The target was a CARDB domain-containing protein from Methanocella paludicola, possibly a single domain of it. Its binding site lay across several β-strands and neighbouring loops, and the binder was a helical miniprotein of 63 residues.

Target sequence: MPVSIKLTNMLLHVSLILSAVPPGPAVKAEIVDSGTDKDAYKVGDKATVRISIKNTGDRDITKVEVRAAIEKEFLGNFVKVMSDHIQVPIYRIRPGETETYKQTATIPNFPGKYRVGTRVIANGQEIGEFQKTIEVTR

Starting binder sequence: QNPFNPDPEEFIRRAVAQHAPHIRRLLAQGHRFTDAQLAEIRRVAELGLDDPREALREVEAQQ

Here is the predicted structure of the unmutated complex.
């Protein structure tokens, strides 16, 4: 059989090799501390979110990102009111090391029950997530 | 914009605006709003943005 059968067999071998190849070196990491400094705030308070990441693997973490989402309870459901991708200013976590990201903000004048959600990504790999419900009153 | 450190006025504007699509989704599903839910919608509409005000008018026209 001509060239097309040989090409098909080569593509099949390449596909099988790619399917059998494990993903590149996996990052192993844990969120070892996370949350906010209080469970409830008044409008105008300063609130601090905190995320501590431990490298539990044997490779450096050189990029940390978070997918942050703020939801607000409305009509019996949480509605996503703001979300974004944040590149965290943590540029290296060596094996066995822990690094902490903190961010402080002023609580806006929009009272309600909020859910703060965070998915943490190290070297392109999601390593964990957390959510916390907070209350905002006048 | 960083959701953990937003500009407060921009946060409020965006957050209030996101309430209107949720009202409209429930309305399109045939949801019947209780008096407490209507009060909740009115509180959001009172914040002065056009989208939640229009969504409230749609609810009132169908309730």
């Amino acid at each position: 059989m001509p060239v097309s059968i040989k090409l098909t067999n080569m593509l099949l071998h390449v596909s099988l090799i790619l399917s059998a190849v494990p993903p590149g070196p996996a990052v192993k990491a844990e969120i070892v501390d996370s949350g906010t400094d209080k469970d409830a705030y008044k409008v105008g308070d300063k609130a601090t979110v905190r995320i501590s990441i431990k490298n539990t693997g044997d490779r450096d973490i050189t990029k940390v990102e978070v997918r942050a989402a703020i939801e607000k309870e409305f009509l019996g459901n949480f509605v996503k009111v703001m979300s974004d991708h944040i590149q965290v200013p943590i540029y290296r976590i060596r094996p066995g090391e822990t690094e902490t990201y903190k961010q402080t903000a002023t609580i806006p004048n929009f009272p309600g029950k909020y859910r703060v959600g965070t998915r943490v990504i190290a070297n392109g790999q999601e390593i964990g997530e957390f959510q916390k419900t907070i209350e905002v009153t006048r | 914009q960083n959701p953990f450190n937003p500009d407060p006025e921009e946060f409020i504007r965006r957050a209030v605006a996101q309430h209107a699509p949720h009202i409209r989704r429930l309305l399109a599903q045939g949801h019947r709003f209780t008096d407490a839910q209507l009060a909740e919608i009115r509180r959001v509409a009172e914040l002065g943005l056009d989208d939640p005000r229009e969504a409230l008018r749609e609810v009132e026209a169908q309730q």

The binder's N-terminal loop lay against strands bearing the target's A68, I70, M82, D84, I86 and Y101. Helix 1 ran past the target's V81, P108 and F110, then joined helix 2 around the target's F74 and L75. All structures and binding outcomes described here came from a predictive model, and none was measured. Each variant was made from the running best, initially the starting design, and compared with it.

The first change, F11Y, altered a helix 1 phenylalanine nestled among the target's I70, V81, M82, P108 and Y114. With it in place, the binder was predicted to underperform the running best. The tyrosine hydrogen-bonded to Y114 and reached F110 but left I70. Its hydroxyl probably suited this largely nonpolar pocket too poorly for the new bond to compensate.

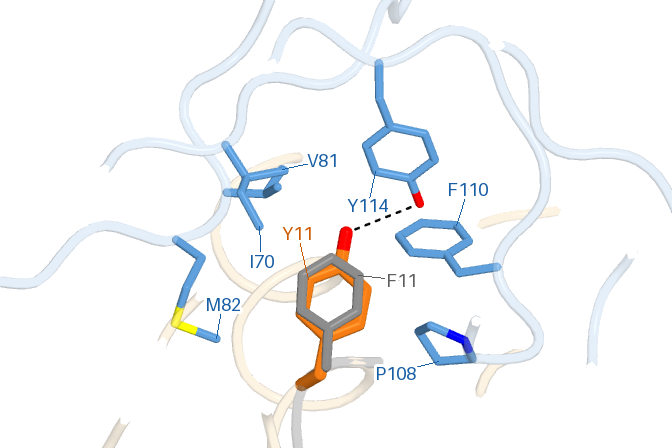
F11Y beside the target's I70, V81, M82, P108, F110 and Y114, with the old side chain gray, the new one orange and target residues blue. Each close-up shows one of several predicted models, with close polar atoms joined by dashes; the description keeps to bonds found in a majority of the models.

E40M replaced a helix 2 glutamate that rested against the target's F74 and L75 and hydrogen-bonded to the L75 backbone. Once it was made, the modelled interaction was severely undermined, and the binder could not be placed reliably. Methionine cannot reproduce that hydrogen bond, which may have been an important anchor.

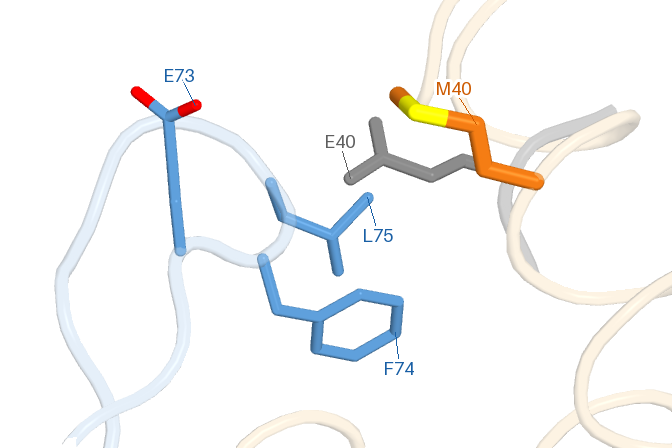
E40M laid onto the earlier design's pose, near the target's E73, F74 and L75.

N5H+Q37K+I41F changed a loop asparagine lying against the target's Q103 and A105, and two helix 2 residues touching its L75. This variant was predicted to be a far weaker binder, with no dependable binding geometry. Added bulk or charge may have interfered, but no single change could be blamed.

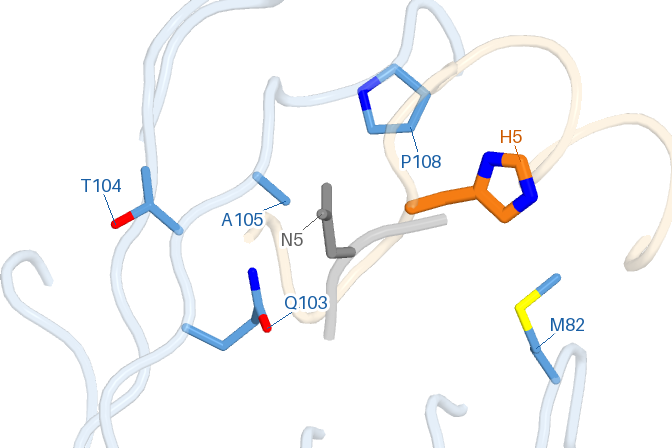
N5H laid onto the earlier design's pose, near the target's Q103, T104 and A105.

D51E lengthened an acidic residue in helix 3 that had no lasting contact with the target. The binder ended up binding better in the prediction, and the change was carried forward. E51 also stayed clear of the target, while the binder's P3 lost contact with I86. The contacts did not explain the gain, though glutamate's greater helix propensity might have helped.

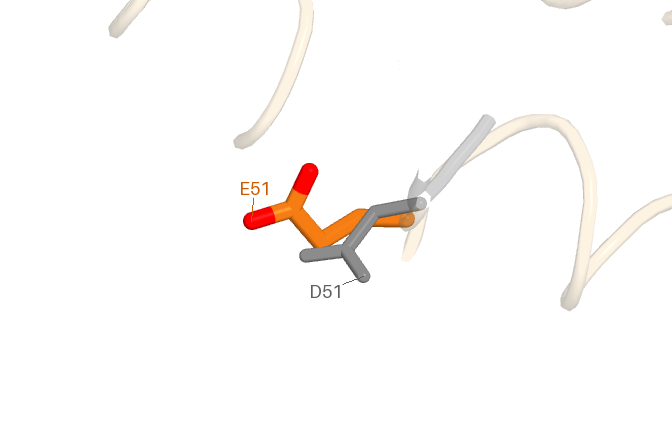
D51E, with no target residue close enough to be drawn.

Q37E put a negative charge on a helix 2 residue that touched the target's L75. The resulting binder was predicted to fall short of the running best. E37 still met L75 and the binder's P3 regained I86, but its V44 lost F74. A carboxylate may have been less comfortable than a neutral amide beside the leucine.

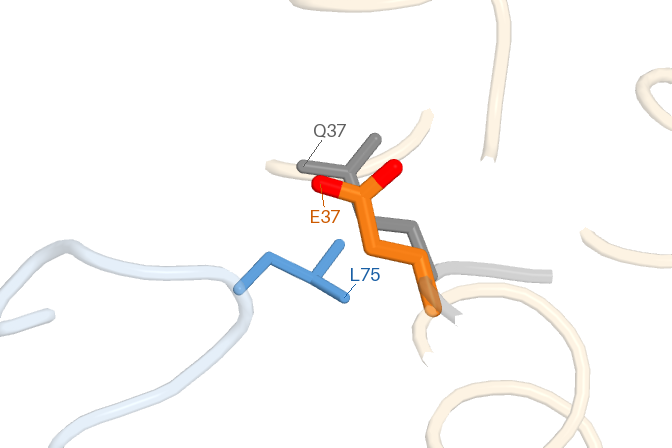
Q37E beside the target's L75.

F11M exchanged the ring lying among the target's I70, V81, M82, P108 and Y114 for a flexible chain. The computed interaction was greatly weakened, and no trustworthy placement emerged. Hydrophobicity alone was apparently insufficient here, perhaps because the pocket needed a flat, rigid ring to fill it.

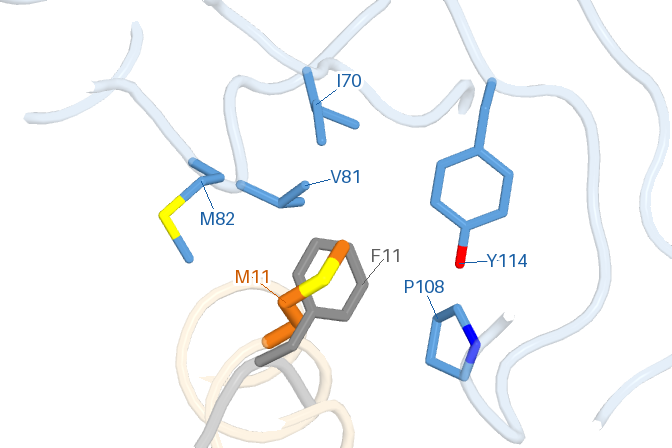
F11M among the target's I70, V81, M82, P108 and Y114.

P3I replaced a loop proline that lay on the target's A68, M82, S83 and D84. The variant was a stronger binder in the model and became the running best. Isoleucine kept those neighbours and added A69 and I70. The binder's F4 gained V66 and I86 while leaving V116, and its N2 lost a hydrogen bond to Q103. The branched side chain probably covered the nonpolar strand surface more fully.

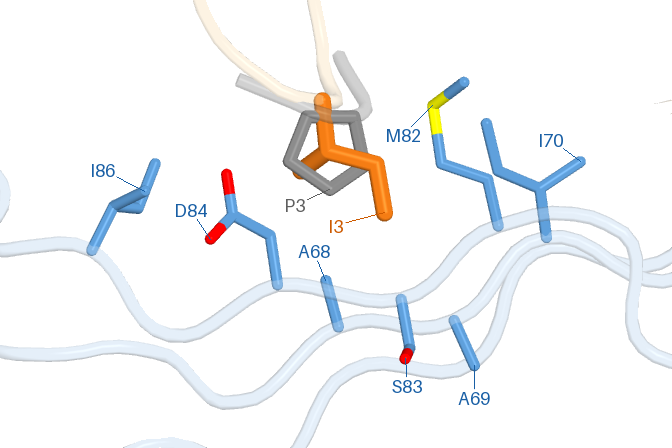
P3I against the target's A68, A69, I70, M82, S83 and D84.

I3S put a small polar residue in place of that isoleucine, which spanned the target's A68 to I70 and M82 to D84. Predicted binding ended up far worse. Serine made only a hydrogen bond to D84, and the binder's F4 shifted from V49 and V66 towards A69 and I70. The polar bond seemed a poor substitute for nonpolar burial.

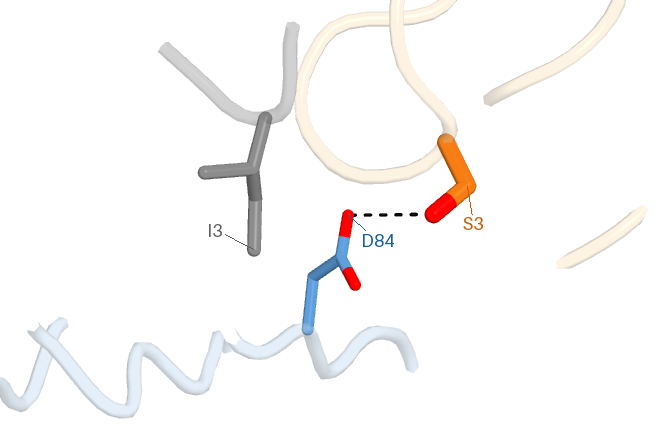
I3S near the target's D84, with the old binder laid onto the new pose.

F11R introduced arginine where phenylalanine met the target's I70, V81, M82, P108 and Y114. The binder was expected to underperform the running best by a wide margin, and its position was uncertain. Burying a charge without an acidic partner was probably costly, in keeping with the setback from the milder polarity of tyrosine.

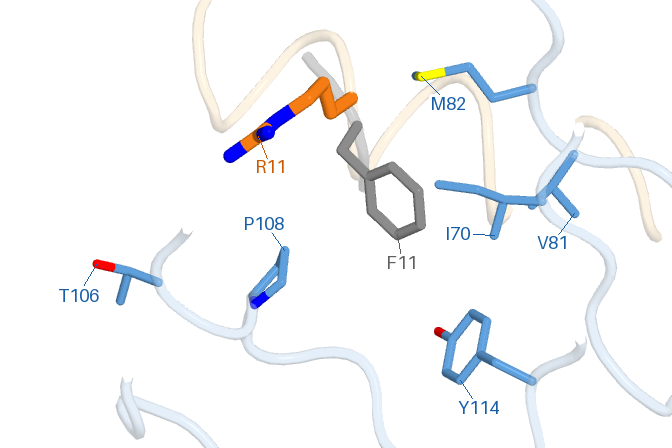
F11R laid onto the earlier design's pose, among the target's I70, V81, M82, P108 and Y114.

H22Y enlarged a helix 1 ring that touched the target's F74, L75, N77 and V79. The modelled interaction was preserved at about the level of the running best, and the change was not adopted. Tyrosine kept F74, L75 and V79 and hydrogen-bonded to N77, while the binder's F33 replaced its L26 against L75. This patch appeared to accept either ring.

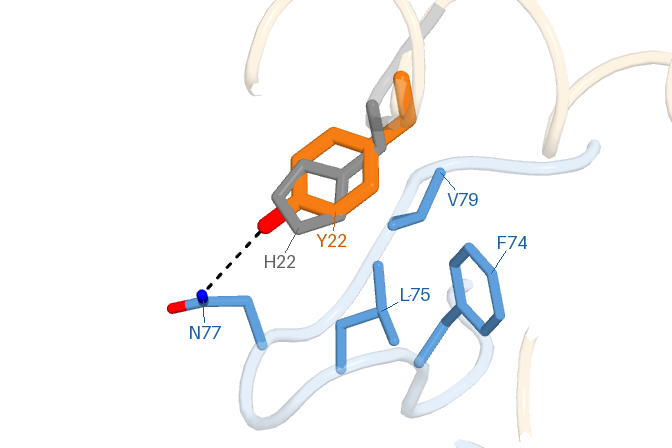
H22Y beside the target's F74, L75, N77 and V79.

V16L+Q18K+H22Y combined that tyrosine with changes to helix 1 residues touching the target's F110 and V81, respectively. The variant was predicted to be a much weaker binder. L16 and K18 kept those partners and Y22 again bonded to N77, but the binder's H19 lost a hydrogen bond to the target's K72. Since H22Y alone had been neutral, suspicion fell on the other changes or their combination.

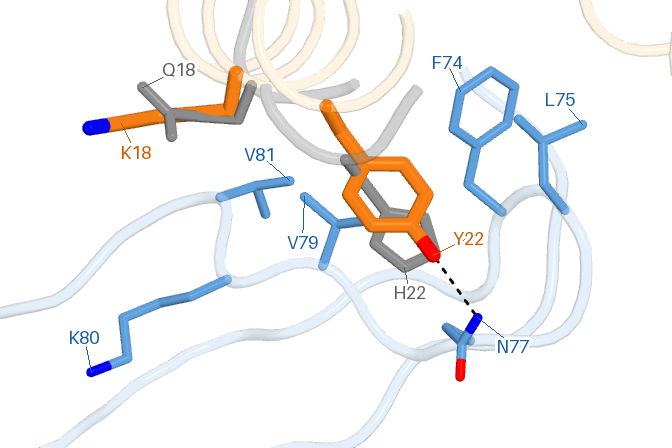
H22Y and Q18K near the target's F74, L75, N77, V79, K80 and V81.

Q18P placed proline in helix 1, where glutamine touched the target's V81. The binder ended up with worse computed binding. P18 still met V81, but the binder's F11 lost I70 and V81, and its I12 moved from P108 towards F110. Proline lacks the backbone NH that a helix uses for hydrogen bonding, so it may have distorted this segment.

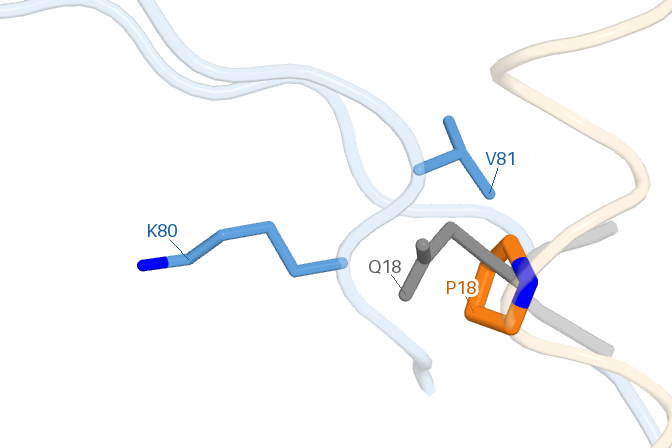
Q18P beside the target's K80 and V81.

I3H+P8S+H22Y changed the isoleucine on the target's strands, a helix 1 proline touching its P108, and the histidine by its F74. With these in place, the binder was predicted to trail the running best badly. S8 kept P108 and Y22 bonded to N77, but H3 touched only D84, and the binder's F4 lost V49, V66 and Y101. The resemblance to I3S suggested trouble at position 3, without isolating it.

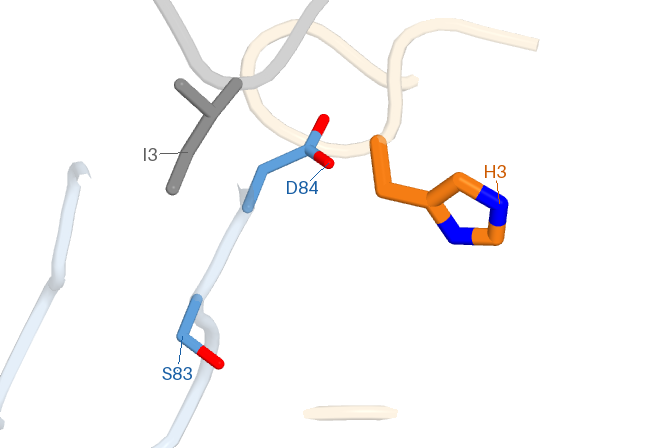
I3H near the target's S83 and D84, with the old binder laid onto the new pose.

I3T+I23L+Q37E altered the same loop isoleucine, a helix 1 residue touching the target's F74, and the glutamine beside its L75. The modelled interaction was sharply undermined. T3 merely grazed I86 and Q103, L23 only brushed L75, and E37 stayed against L75. The loop appeared to have slipped, although Q37E had already been unfavorable alone and could have contributed.

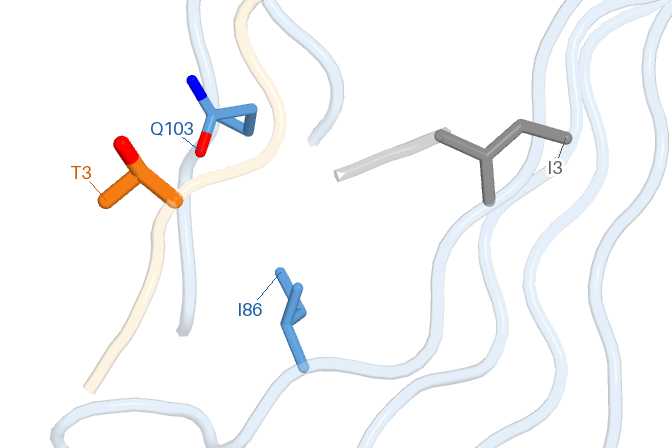
I3T near the target's I86 and Q103, with the old binder laid onto the new pose.

I3F+P6V+E40Q changed the strand-covering isoleucine, a loop proline grazing the target's M82, and the glutamate bonded to its L75 backbone. This was a weaker binder by prediction. F3 retained much of the strand surface, but V6 made no lasting contact, Q40 lost F74 and the hydrogen bond, and the binder's F4 lost V66 and Y101. Any of these losses could have mattered.

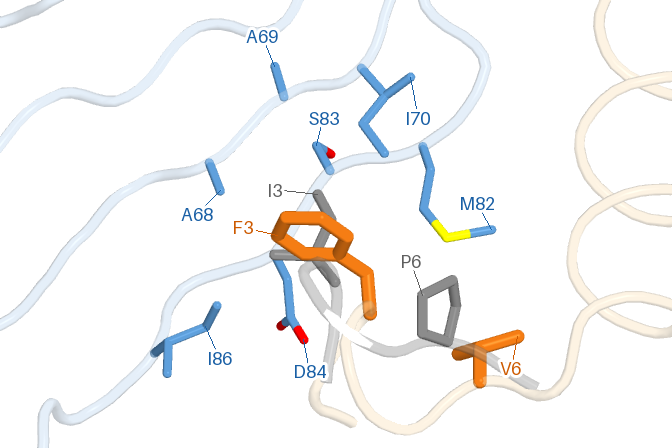
I3F and P6V near the target's A68, I70, M82, D84 and I86.

F4A+P8S+L47E removed a loop ring set among the target's V49, V66, A68, I86, Y101 and Q103, along with the proline by its P108 and a helix 2 leucine on its F110. Modelled binding ended up much worse. All the new residues made only glancing contact, and the binder's I3 lost S83 and D84. Emptying the F4 pocket was a plausible cause, though inseparable from the other changes.

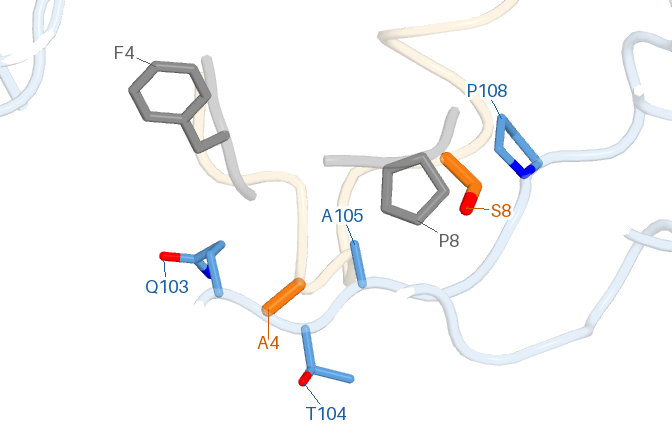
F4A and P8S near the target's Q103, T104, A105 and P108, with the old binder laid onto the new pose.

I12L+V16L+E40S changed helix 1 residues touching the target's P108, N109 and F110, plus the glutamate bonded to its L75. The binder was predicted to perform far below the running best. Both leucines lay against F110, with position 12 giving up P108 and N109, while S40 scarcely reached F74. The missing backbone hydrogen bond again offered a possible, if partial, explanation.

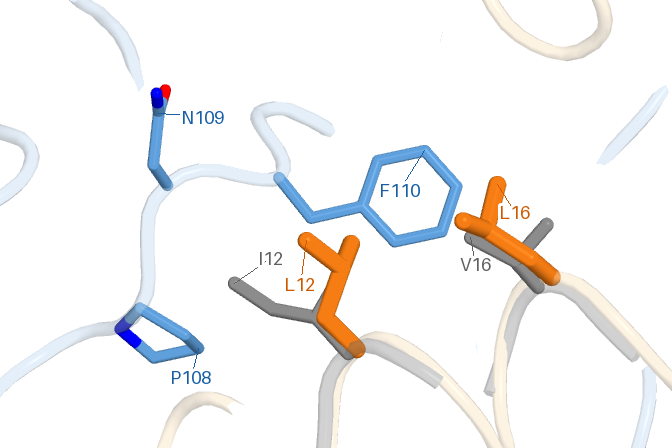
I12L and V16L beside the target's P108, N109 and F110.

E40L, made alone, put leucine in place of the glutamate that met the target's F74 and L75. The computed interaction was heavily undermined. Leucine only skimmed these residues despite matching their nonpolar character. Together with the methionine, glutamine and serine variants, this suggested that glutamate's reach and its hydrogen bond to the L75 backbone mattered more than hydrophobicity.

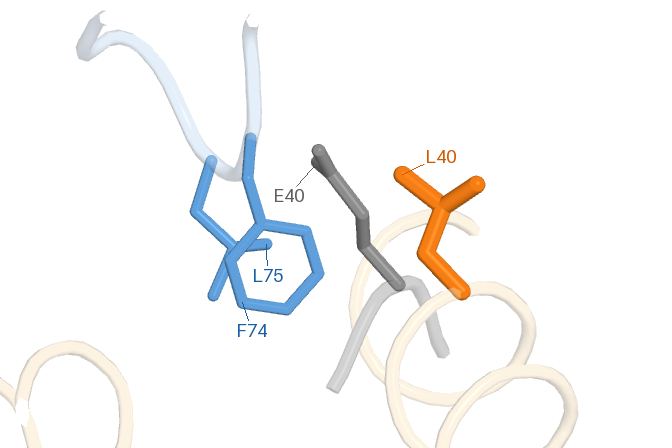
E40L beside the target's F74 and L75.

V16L+H22Y+I23T changed helix 1 at the valine on the target's F110, the histidine among its F74, L75, N77 and V79, and the isoleucine on its F74. The variant was predicted to be a stronger binder and became the running best. L16 kept F110, Y22 bonded to N77, and T23 only brushed L75. The binder's P8, I12 and H19 gained T106, F110 and L75, respectively, hinting that the helix had settled differently, although no single change could be credited. H19 lost its bond to K72 here too, so that loss alone could not explain the poor showing of V16L+Q18K+H22Y.

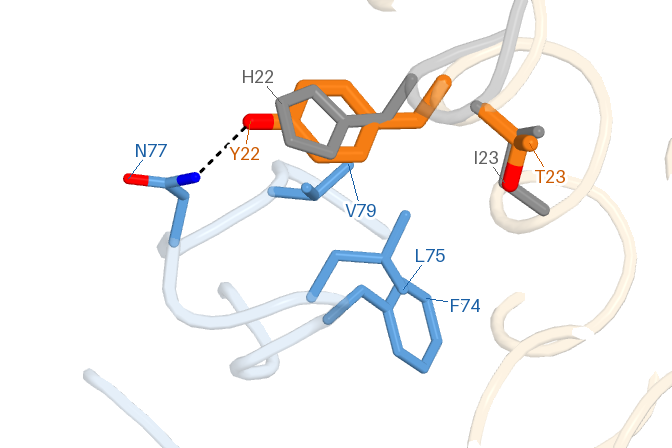
H22Y and I23T beside the target's F74, L75, N77 and V79.

The best design overall thus carried P3I+V16L+H22Y+I23T+D51E. It was predicted to bind far better than the starting design, and its interface was modelled with confidence.

Final binder sequence: QNIFNPDPEEFIRRALAQHAPYTRRLLAQGHRFTDAQLAEIRRVAELGLDEPREALREVEAQQ

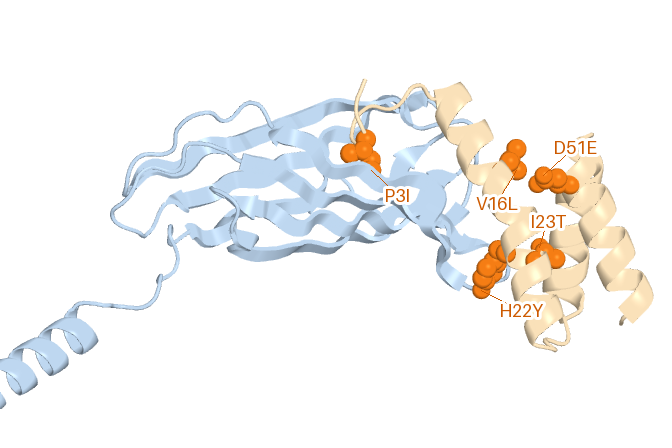
The final complex, with the target pale blue, the binder pale orange and side chains that differ from the start shown as orange spheres.

The predictions favored a binder that covered the target's nonpolar patches closely. They favored isoleucine at binder position 3, over the target's A68, I70 and M82, and plain phenylalanine at position 11, between its I70, V81, P108 and Y114. Phenylalanine at position 4 also appeared important, though it was never changed alone. Around the target's F74 and L75, they favored glutamate at position 40 for its backbone hydrogen bond, glutamine over glutamate at 37, and either histidine or tyrosine at 22. L16 and T23 were favored only as a set with Y22, and E51 helped from outside the interface.

The predictions weighed against small or polar residues at position 3, a hydroxyl, charge or flexible chain at 11, proline at 18, and nonpolar replacements at 40. On this target, a new hydrogen bond did not appear to repay the loss of a well-fitted nonpolar contact.